The target was a histidine phosphatase family protein from Planctomycetota, or possibly one domain of it. Its site consisted of loops and adjoining helices, rich in acidic side chains but with several arginines and two hydrophobic patches. The binder was a nanobody, numbered here sequentially rather than by an antibody scheme. All structures and binding outcomes were computed, and none was measured.

Target sequence: MPRSEDDLMPGTTLWLFRPAETAWDAEQRLRGSTDLPAIEESLAELRQRVARLGDGPEYLYHPADEAAIESARIVASRFACQVRAHRDLADPDFGLLEGLSLSEFERRFESRYAEWIASPLTVIPPEGEPLADARARILDALAEIFDRHPGKRIGIVLHVTALGIVRDALARGDGSRLWERVEGRTWCTQYTLPSDAALLLGD

Starting nanobody: QLQLVESGGGLVQAGGSMRLSCAASGSIEDDRMGWHRQAPGKQRELVAAIKNDGTLYDDSVKGRFTISRDNTKNTVYLQMNSLKVEDTAVYYCARSPKSGRIKNLYWGQGTQVTVSS

Structure prediction before any mutation:
């Protein structure tokens, strides 16, 4: 049977993995750029979840923080994948807001919290990274990864904000609904990306 | 390696004032410095933070507390005025380095502040 009239080669297969939680994640605090260890209970849970996956990536990328490194090692131990850090996959630097719990944020900073929820890409954390800039660098990192591994099975570990950004972009969003993309706390999502997936990431 | 030494806590009557200090073992010039507190049975909460010229205060202390820093002494301060019984807590100094995508968080040992009625 001639292969020239088969469907085009499938695009990239992508797994997005939520890492093991730090203490601040478990306490629902804005962690951002703060490097904290993963809690052991969450690492154990991640091992169980990864063990149930039937298929996985050949290449695994993660941000450079301790919890993401440990989580990537757990995923890689299940699948014989090449593991690489990519610093531009990090969650946004929330600046002076880091350490604040979401409930305290909502209660004590009502108008700033309202902007945070309704218009996340307009948010500029004081002494932090504008969320629009974080979105741009994270999507640029994904585009670079896709270009490096055309047609391959790729995994990416992403903390909650970066995960929302990427899920929203893959849904062809403009970033305004990024928090909705992480509301369900799904630990792993898989995509089969068509050849035009780079257009979703801005090239 | 990095050390944070808090001082200045103790007992004070409501309406009084107190100044906490946190001396760091190295330059803090561009670091994010902060004060957190933990009352009995509660989670540790952010009180105030400073980075460069920017400051952030919890609403419950805004107007009463002032965070400041002296880069020549590598020391950050929390001036607490008009103290209330609900300000009673262990106060912790926190430090994050100035740059990078990933920043370690360093804590002091804490200093007790007790506000009596």
């Amino acid at each position: 049977m001639p292969r020239s009239e088969d469907d085009l080669m499938p695009g990239t297969t992508l797994w997005l993995f939520r890492p093991a939680e730090t203490a601040w994640d478990a306490e629902q605090r804005l962690r951002g750029s703060t490097d904290l260890p993963a809690i052991e209970e969450s690492l154990a849970e991640l091992r169980q979840r990864v063990a149930r996956l039937g298929d996985g990536p050949e290449y695994l990328y993660h941000p450079a923080d301790e919890a993401a490194i440990e989580s990537a090692r757990i995923v890689a131990s299940r699948f014989a994948c090449q593991v690489r850090a990519h610093r531009d996959l990090a969650d946004p630097d929330f600046g002076l807001l880091e350490g604040l719990s979401l409930s305290e944020f909502e209660r004590r900073f009502e108008s700033r919290y309202a902007e945070w929820i309704a218009s996340p890409l307009t948010v500029i954390p004081p002494e932090g990274e504008p969320l629009a800039d974080a979105r741009a660098r994270i999507l640029d990192a994904l585009a670079e990864i896709f270009d490096r591994h055309p047609g391959k099975r790729i995994g990416i570990v992403l903390h909650v904000t970066a995960l929302g950004i990427v899920r929203d972009a893959l849904a062809r969003g403009d970033g305004s609904r990024l928090w909705e993309r992480v509301e369900g706390r799904t630990w792993c999502t898989q995509y089969t990306l068509p050849s035009d997936a780079a257009l979703l990431l801005g090239d | 390696q990095l050390q944070l030494v808090e001082s200045g806590g103790g007992l004070v009557q409501a309406g009084g004032s107190m100044r906490l200090s946190c001396a760091a073992s190295g330059s803090i010039e561009d670091d994010r410095m902060g004060w957190h507190r933990q009352a009995p049975g509660k989670q540790r909460e952010l009180v105030a933070a400073i980075k460069n010229d920017g400051t952030l205060y919890d609403d419950s202390v805004k107007g009463r507390f002032t965070i400041s820093r002296d880069n020549t002494k590598n020391t950050v301060y929390l001036q607490m005025n008009s103290l209330k019984v609900e300000d009673t807590a262990v106060y912790y100094c926190a430090r994050s380095p100035k740059s990078g995508r990933i920043k370690n968080l360093y804590w002091g040992q804490g200093t007790q502040v007790t506000v009596s009625s």

Each candidate was made from the template, meaning the best design so far, which at first was the starting nanobody.

The first candidate combined L56G, R101K and L105V. In CDR2, L56 lay against target L96, L97 and F109. In CDR3, R101 formed salt bridges with target D88 and E129, and L105 covered target W24, T34 and L36. Of the two designs, the template was by far the better predicted binder. No reliable pose emerged, but shortening two leucines plausibly cost hydrophobic contact at both patches.

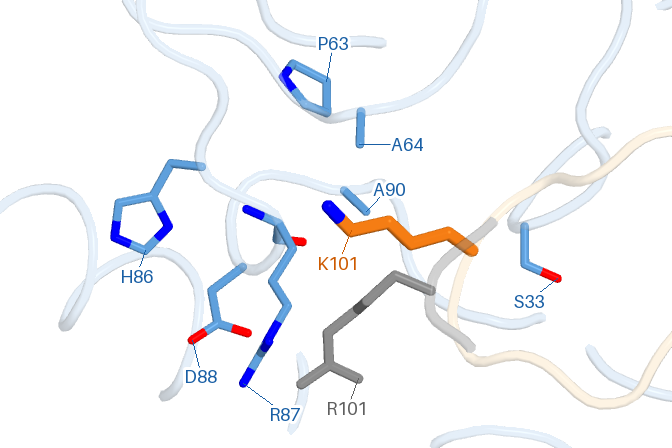
R101K is overlaid on the template's pose near target R87, D88 and A90, with the old side chain gray, the new one orange and target residues blue. Only one of the repeated predictions is pictured each time, with dashes for its possible hydrogen bonds; the description keeps to bonds found in a majority of the models.

The second candidate paired R101K with A49S in CDR2, where the alanine only grazed target L96. The predicted effect on binding was unfavorable. The complex could not be modelled with confidence. Lysine may have spanned two carboxylates less well than arginine's broad guanidinium group, although the serine could also have contributed.

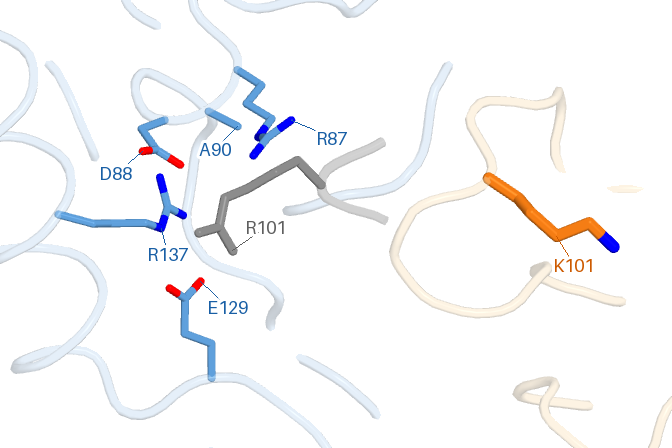
R101K is overlaid on the template's pose among target D88, E129 and R137.

Next came R32G, N52T and T55L. R32, in CDR1, hydrogen-bonded to the target backbone at G95, L96 and E98. In CDR2, N52 hydrogen-bonded to target E127, and T55 brushed target L96. The candidate seemed, in prediction, to bind far less strongly than the template. Its placement was uncertain, but glycine could not have replaced the arginine's side-chain bonds, a likely part of the loss.

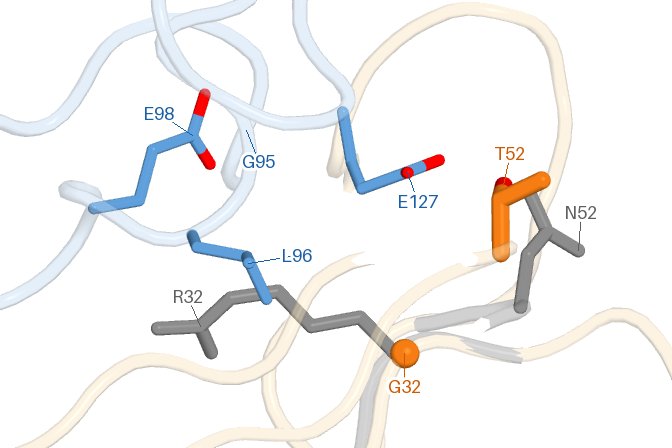
R32G and N52T are overlaid on the template's pose beside target G95, L96, E98 and E127.

Binding was then evaluated for R32W with T55V, both at positions facing the target loop around L96. The pair greatly hurt predicted binding and gave no dependable pose. Bulk was apparently no substitute for arginine's charge and multiple hydrogen-bond donors, though the valine's share was unknown.

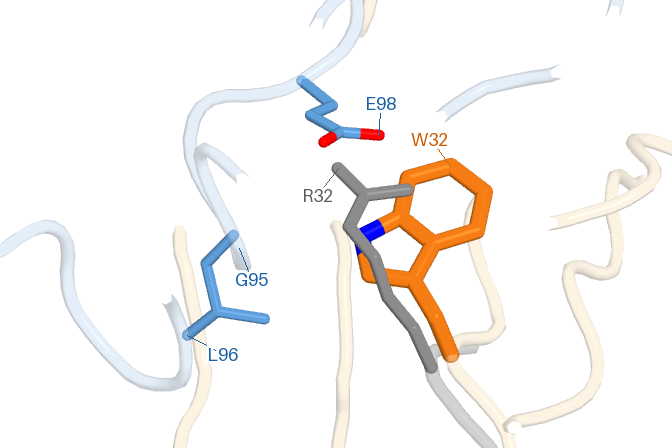
R32W is shown with target G95, L96 and E98.

The fifth candidate altered CDR2 through N52D, L56Y and Y57F. N52 had bonded to target E127 and L56 had occupied the patch around target L97, while Y57 had no lasting contact. Between candidate and template, the prediction heavily favored the template. Without a trustworthy pose the cause remained conjecture: aspartate may have repelled target E127, and tyrosine may have crowded the patch.

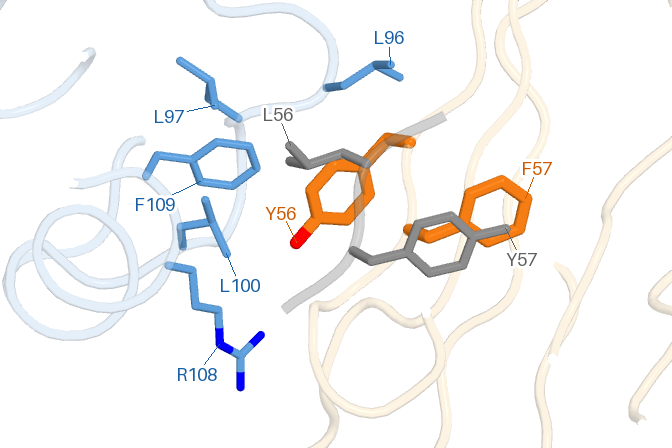
L56Y and Y57F are shown with target L96, L97, R108 and F109.

Another candidate carried A49L, I102L and L105R. A49 had skimmed target L96, I102 in CDR3 had rested on target D35, A64 and D65, and L105 had lain against target W24. The computed effect on binding was strongly unfavorable. No pose was secure, but placing a charge on a largely hydrophobic patch was one plausible cost.

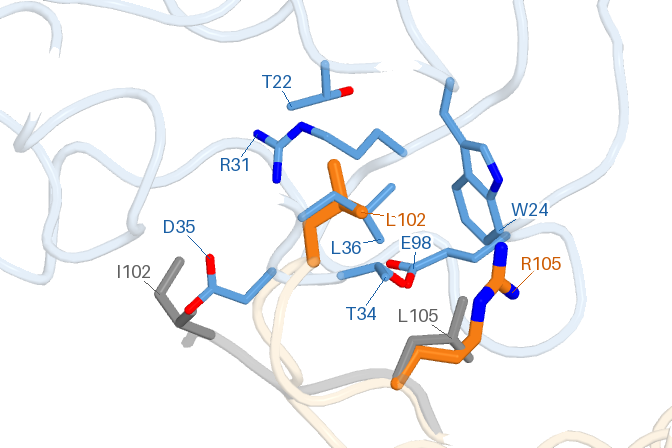
I102L and L105R are overlaid on the template's pose near target W24, T34, D35 and L36.

R32W then returned alongside I102V, replacing the arginine that held the target's G95 loop and shortening the isoleucine beside target A64. This candidate appeared to bind less strongly than the template in the prediction. It too lacked a reliable pose, and loss of the arginine's hydrogen bonds was again a reasonable suspect.

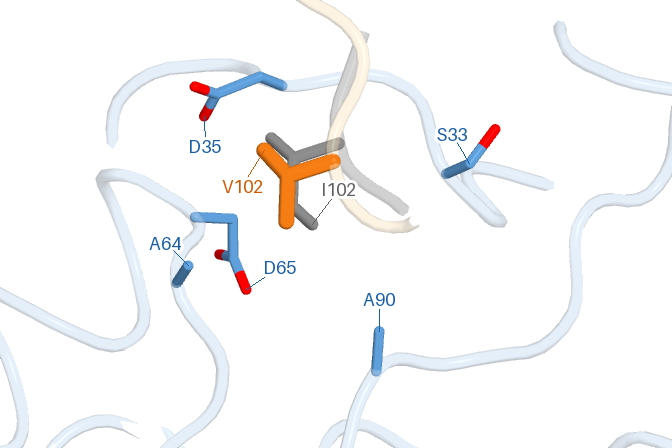
I102V is shown with target D35, A64 and D65.

The eighth candidate joined G54S in CDR2 to S96W in CDR3. G54 had scarcely reached target L96 and E127, and S96 had no steady partner. On evaluation, the pair greatly helped predicted binding, and the candidate became the template. S54 lay against target E127 and hydrogen-bonded to it, while W96 hydrogen-bonded to target T34. The binder's R32 also gained salt bridges with target D93 and E98, although two bonds to the target backbone were lost. Either mutation could have driven the gain.

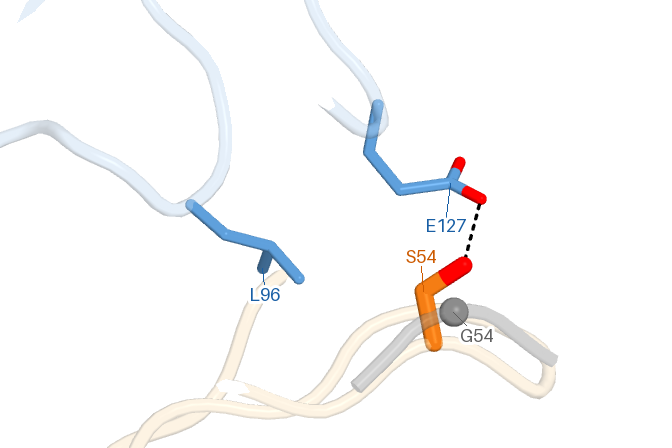
G54S is shown with target L96 and E127.

L56V and D58N followed in CDR2. L56 still sat on its hydrophobic patch, and D58 formed a salt bridge with target R108 while lying near the like charge of target E104. Neither design was clearly the better predicted binder, so the template stayed. V56 touched target L96, F109 and P126, and N58 hydrogen-bonded to target R108, suggesting an exchange of comparable contacts.

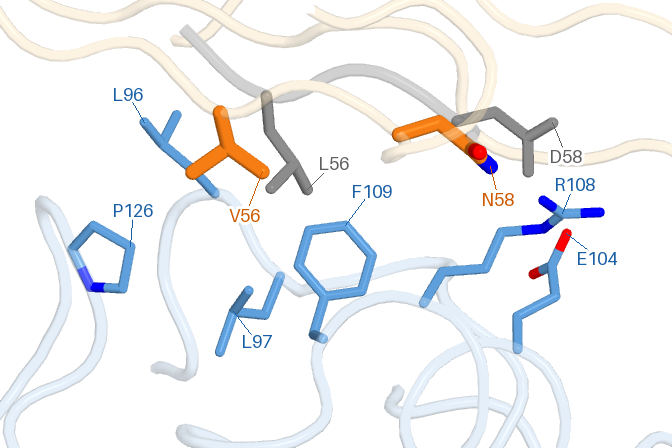
L56V and D58N are shown with target L96, E104, R108, F109 and P126.

The tenth candidate, S54Y with W96S, changed the residues that hydrogen-bonded to target E127 and T34. The modelled effect on binding was unfavorable. Y54 touched target E127 without bonding to it, S96 made no steady contact, and the binder's R32 lost both salt bridges. These polar losses probably mattered, but this comparison could not apportion them between the mutations.

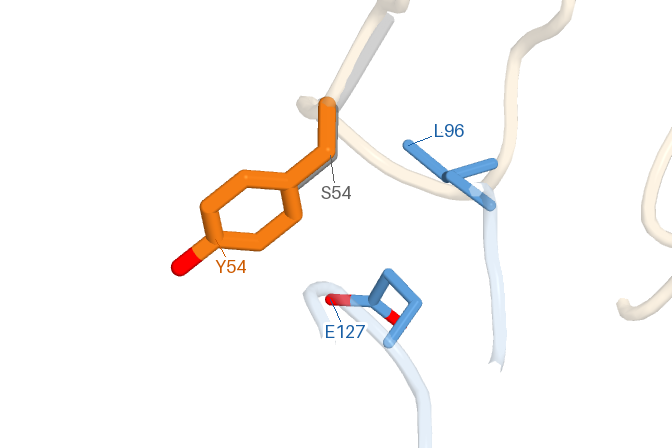
S54Y is shown with target L96 and E127.

R32N and Y57E came next. R32 had bridged target D93 and E98, and the backbone of Y57 now hydrogen-bonded to target R108. Predicted binding seemed weaker than the template's. N32 only grazed target G95 and L96, and E57 hardly reached target F109. Asparagine was presumably too short, and lacked the charge, to take over the arginine's role, though the added glutamate may also have hurt.

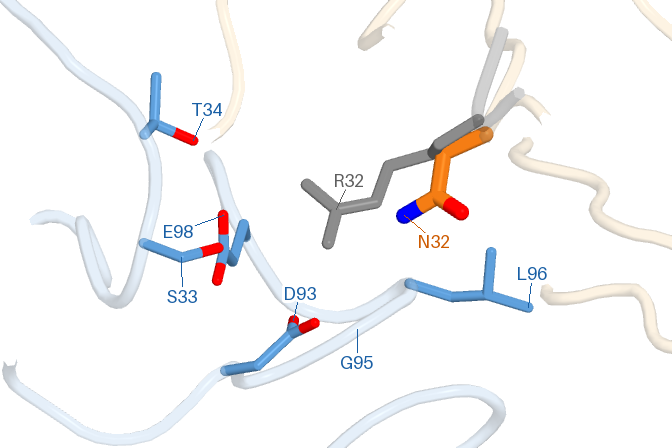
R32N is shown with target D93, G95, L96 and E98.

Binding was also evaluated for L56M, D58Q and L105N, at positions that touched the target's L96 patch, R108 and W24 patch, respectively. Together they severely hurt predicted binding. M56 kept the leucine's partners and Q58 still met target R108, but N105 retained only a glancing contact with target W24. The pose shifted, and the binder's W96 and framework Q43 lost their hydrogen bonds to target T34 and R29. Loss of L105 was the likeliest cause, consistent with the earlier candidates bearing valine or arginine there.

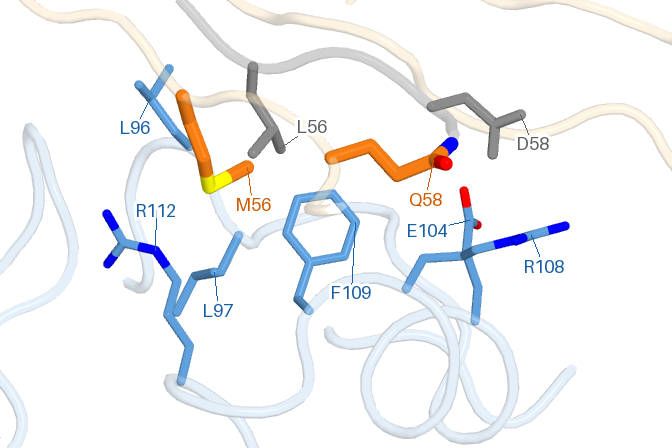
L56M and D58Q are shown with target L96, L97, R108, F109 and R112.

The thirteenth candidate changed CDR3 through P97V, S99R and K103H. P97 and S99 had no steady contacts, whereas K103 paired its backbone with those of target S33 and D35 and formed a salt bridge with target D93. The predicted effect on binding was favorable, and all three mutations entered the template. R99 formed a salt bridge with target D35. H103 gave up the lysine's salt bridge but kept the backbone pairing and added a hydrogen bond to target S33, while V97 found no partner. The new polar contacts may have outweighed the lost one, although no mutation was tested alone.

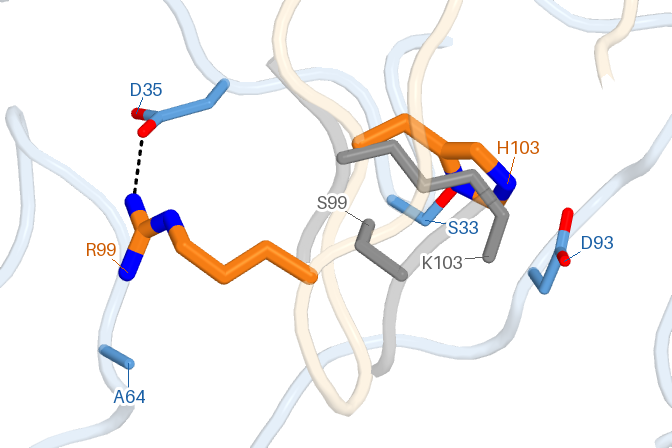
K103H and S99R are shown with target S33, D35 and D93.

D58Y and W96S were then combined. In this template D58 lay near the like-charged target E104, and W96 rested on target T34 and hydrogen-bonded to it. Of the two designs, neither was predicted to bind appreciably better, and the template was kept. Y58 lay against target E104, while S96 lost the tryptophan's contact. Either the tryptophan was dispensable or relief of charge repulsion offset its loss.

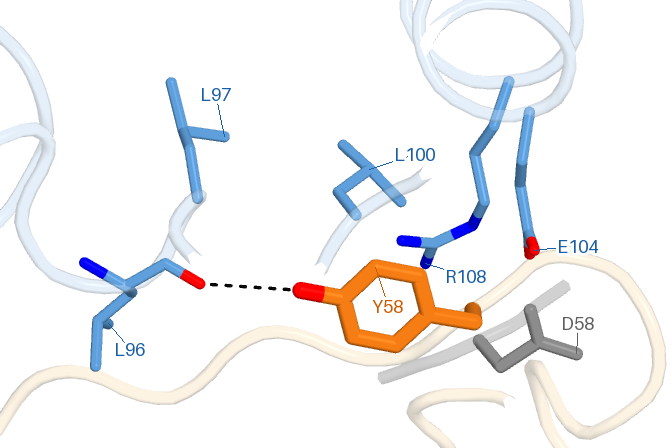
D58Y is shown with target L100, E104 and R108.

A further candidate carried K51Q, W96A and H103R. K51 in CDR2 had leaned on target E127, W96 had engaged target T34, and H103 had bonded to target S33 and D35. It seemed, by computation, to bind about as strongly as the template, which was retained. Q51 still touched target E127, and R103 kept the backbone pairing and restored a salt bridge to target D93. A96 made no steady contact. This second tolerated loss of tryptophan suggested, without proving, that S54 had contributed more to the earlier gain.

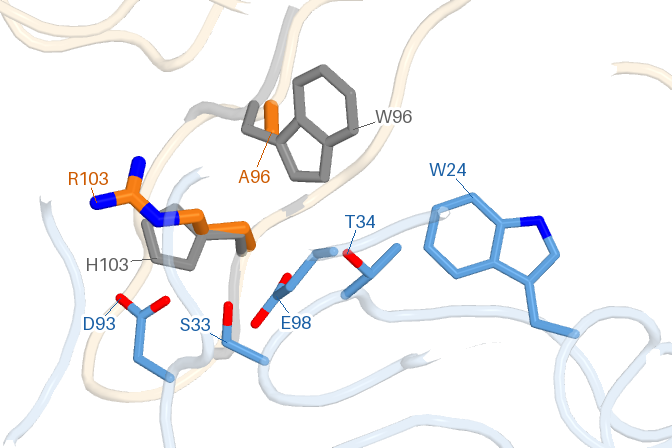
H103R and W96A are shown with target S33, T34 and D93.

The best design overall was the thirteenth candidate, which carried G54S, S96W, P97V, S99R and K103H. Its interface was modelled with confidence, and it was predicted to bind far better than the starting nanobody.

Final sequence: QLQLVESGGGLVQAGGSMRLSCAASGSIEDDRMGWHRQAPGKQRELVAAIKNDSTLYDDSVKGRFTISRDNTKNTVYLQMNSLKVEDTAVYYCARWVKRGRIHNLYWGQGTQVTVSS

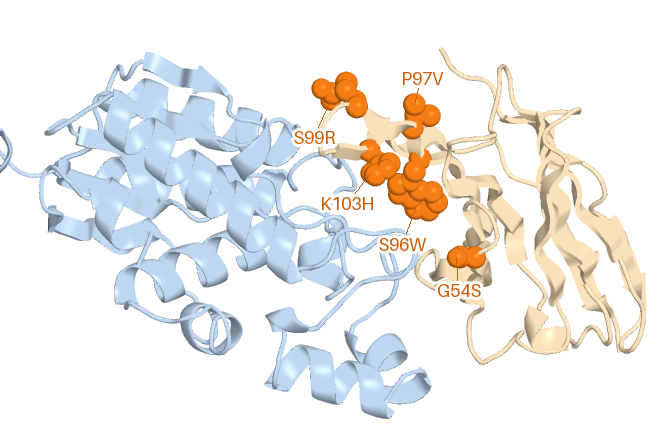
The final complex is shown with the target pale blue, the binder pale orange and the side chains that differ from the start as orange spheres.

Because mutations always came in groups, the preferences of single positions remained inferences. The predictions favored binder arginines facing the target's acids: R32 at D93 and E98, R101 at D88 and E129, and probably R99 at D35. Beside target E127 they favored small, neutral hydrogen-bond donors, as supplied by N52 and S54. Aliphatic side chains carried much of the rest, with L105 on target W24, I102 on target A64, and leucine or valine at position 56 on target L96 and F109. Binder position 103 kept its backbone pairing with lysine, histidine or arginine, and positions 51, 58 and 96 showed some latitude. The predictions argued against replacing R32, R101 or L105 and, more tentatively, against an acid at 52, a bulky ring at 54, or glycine or tyrosine at 56.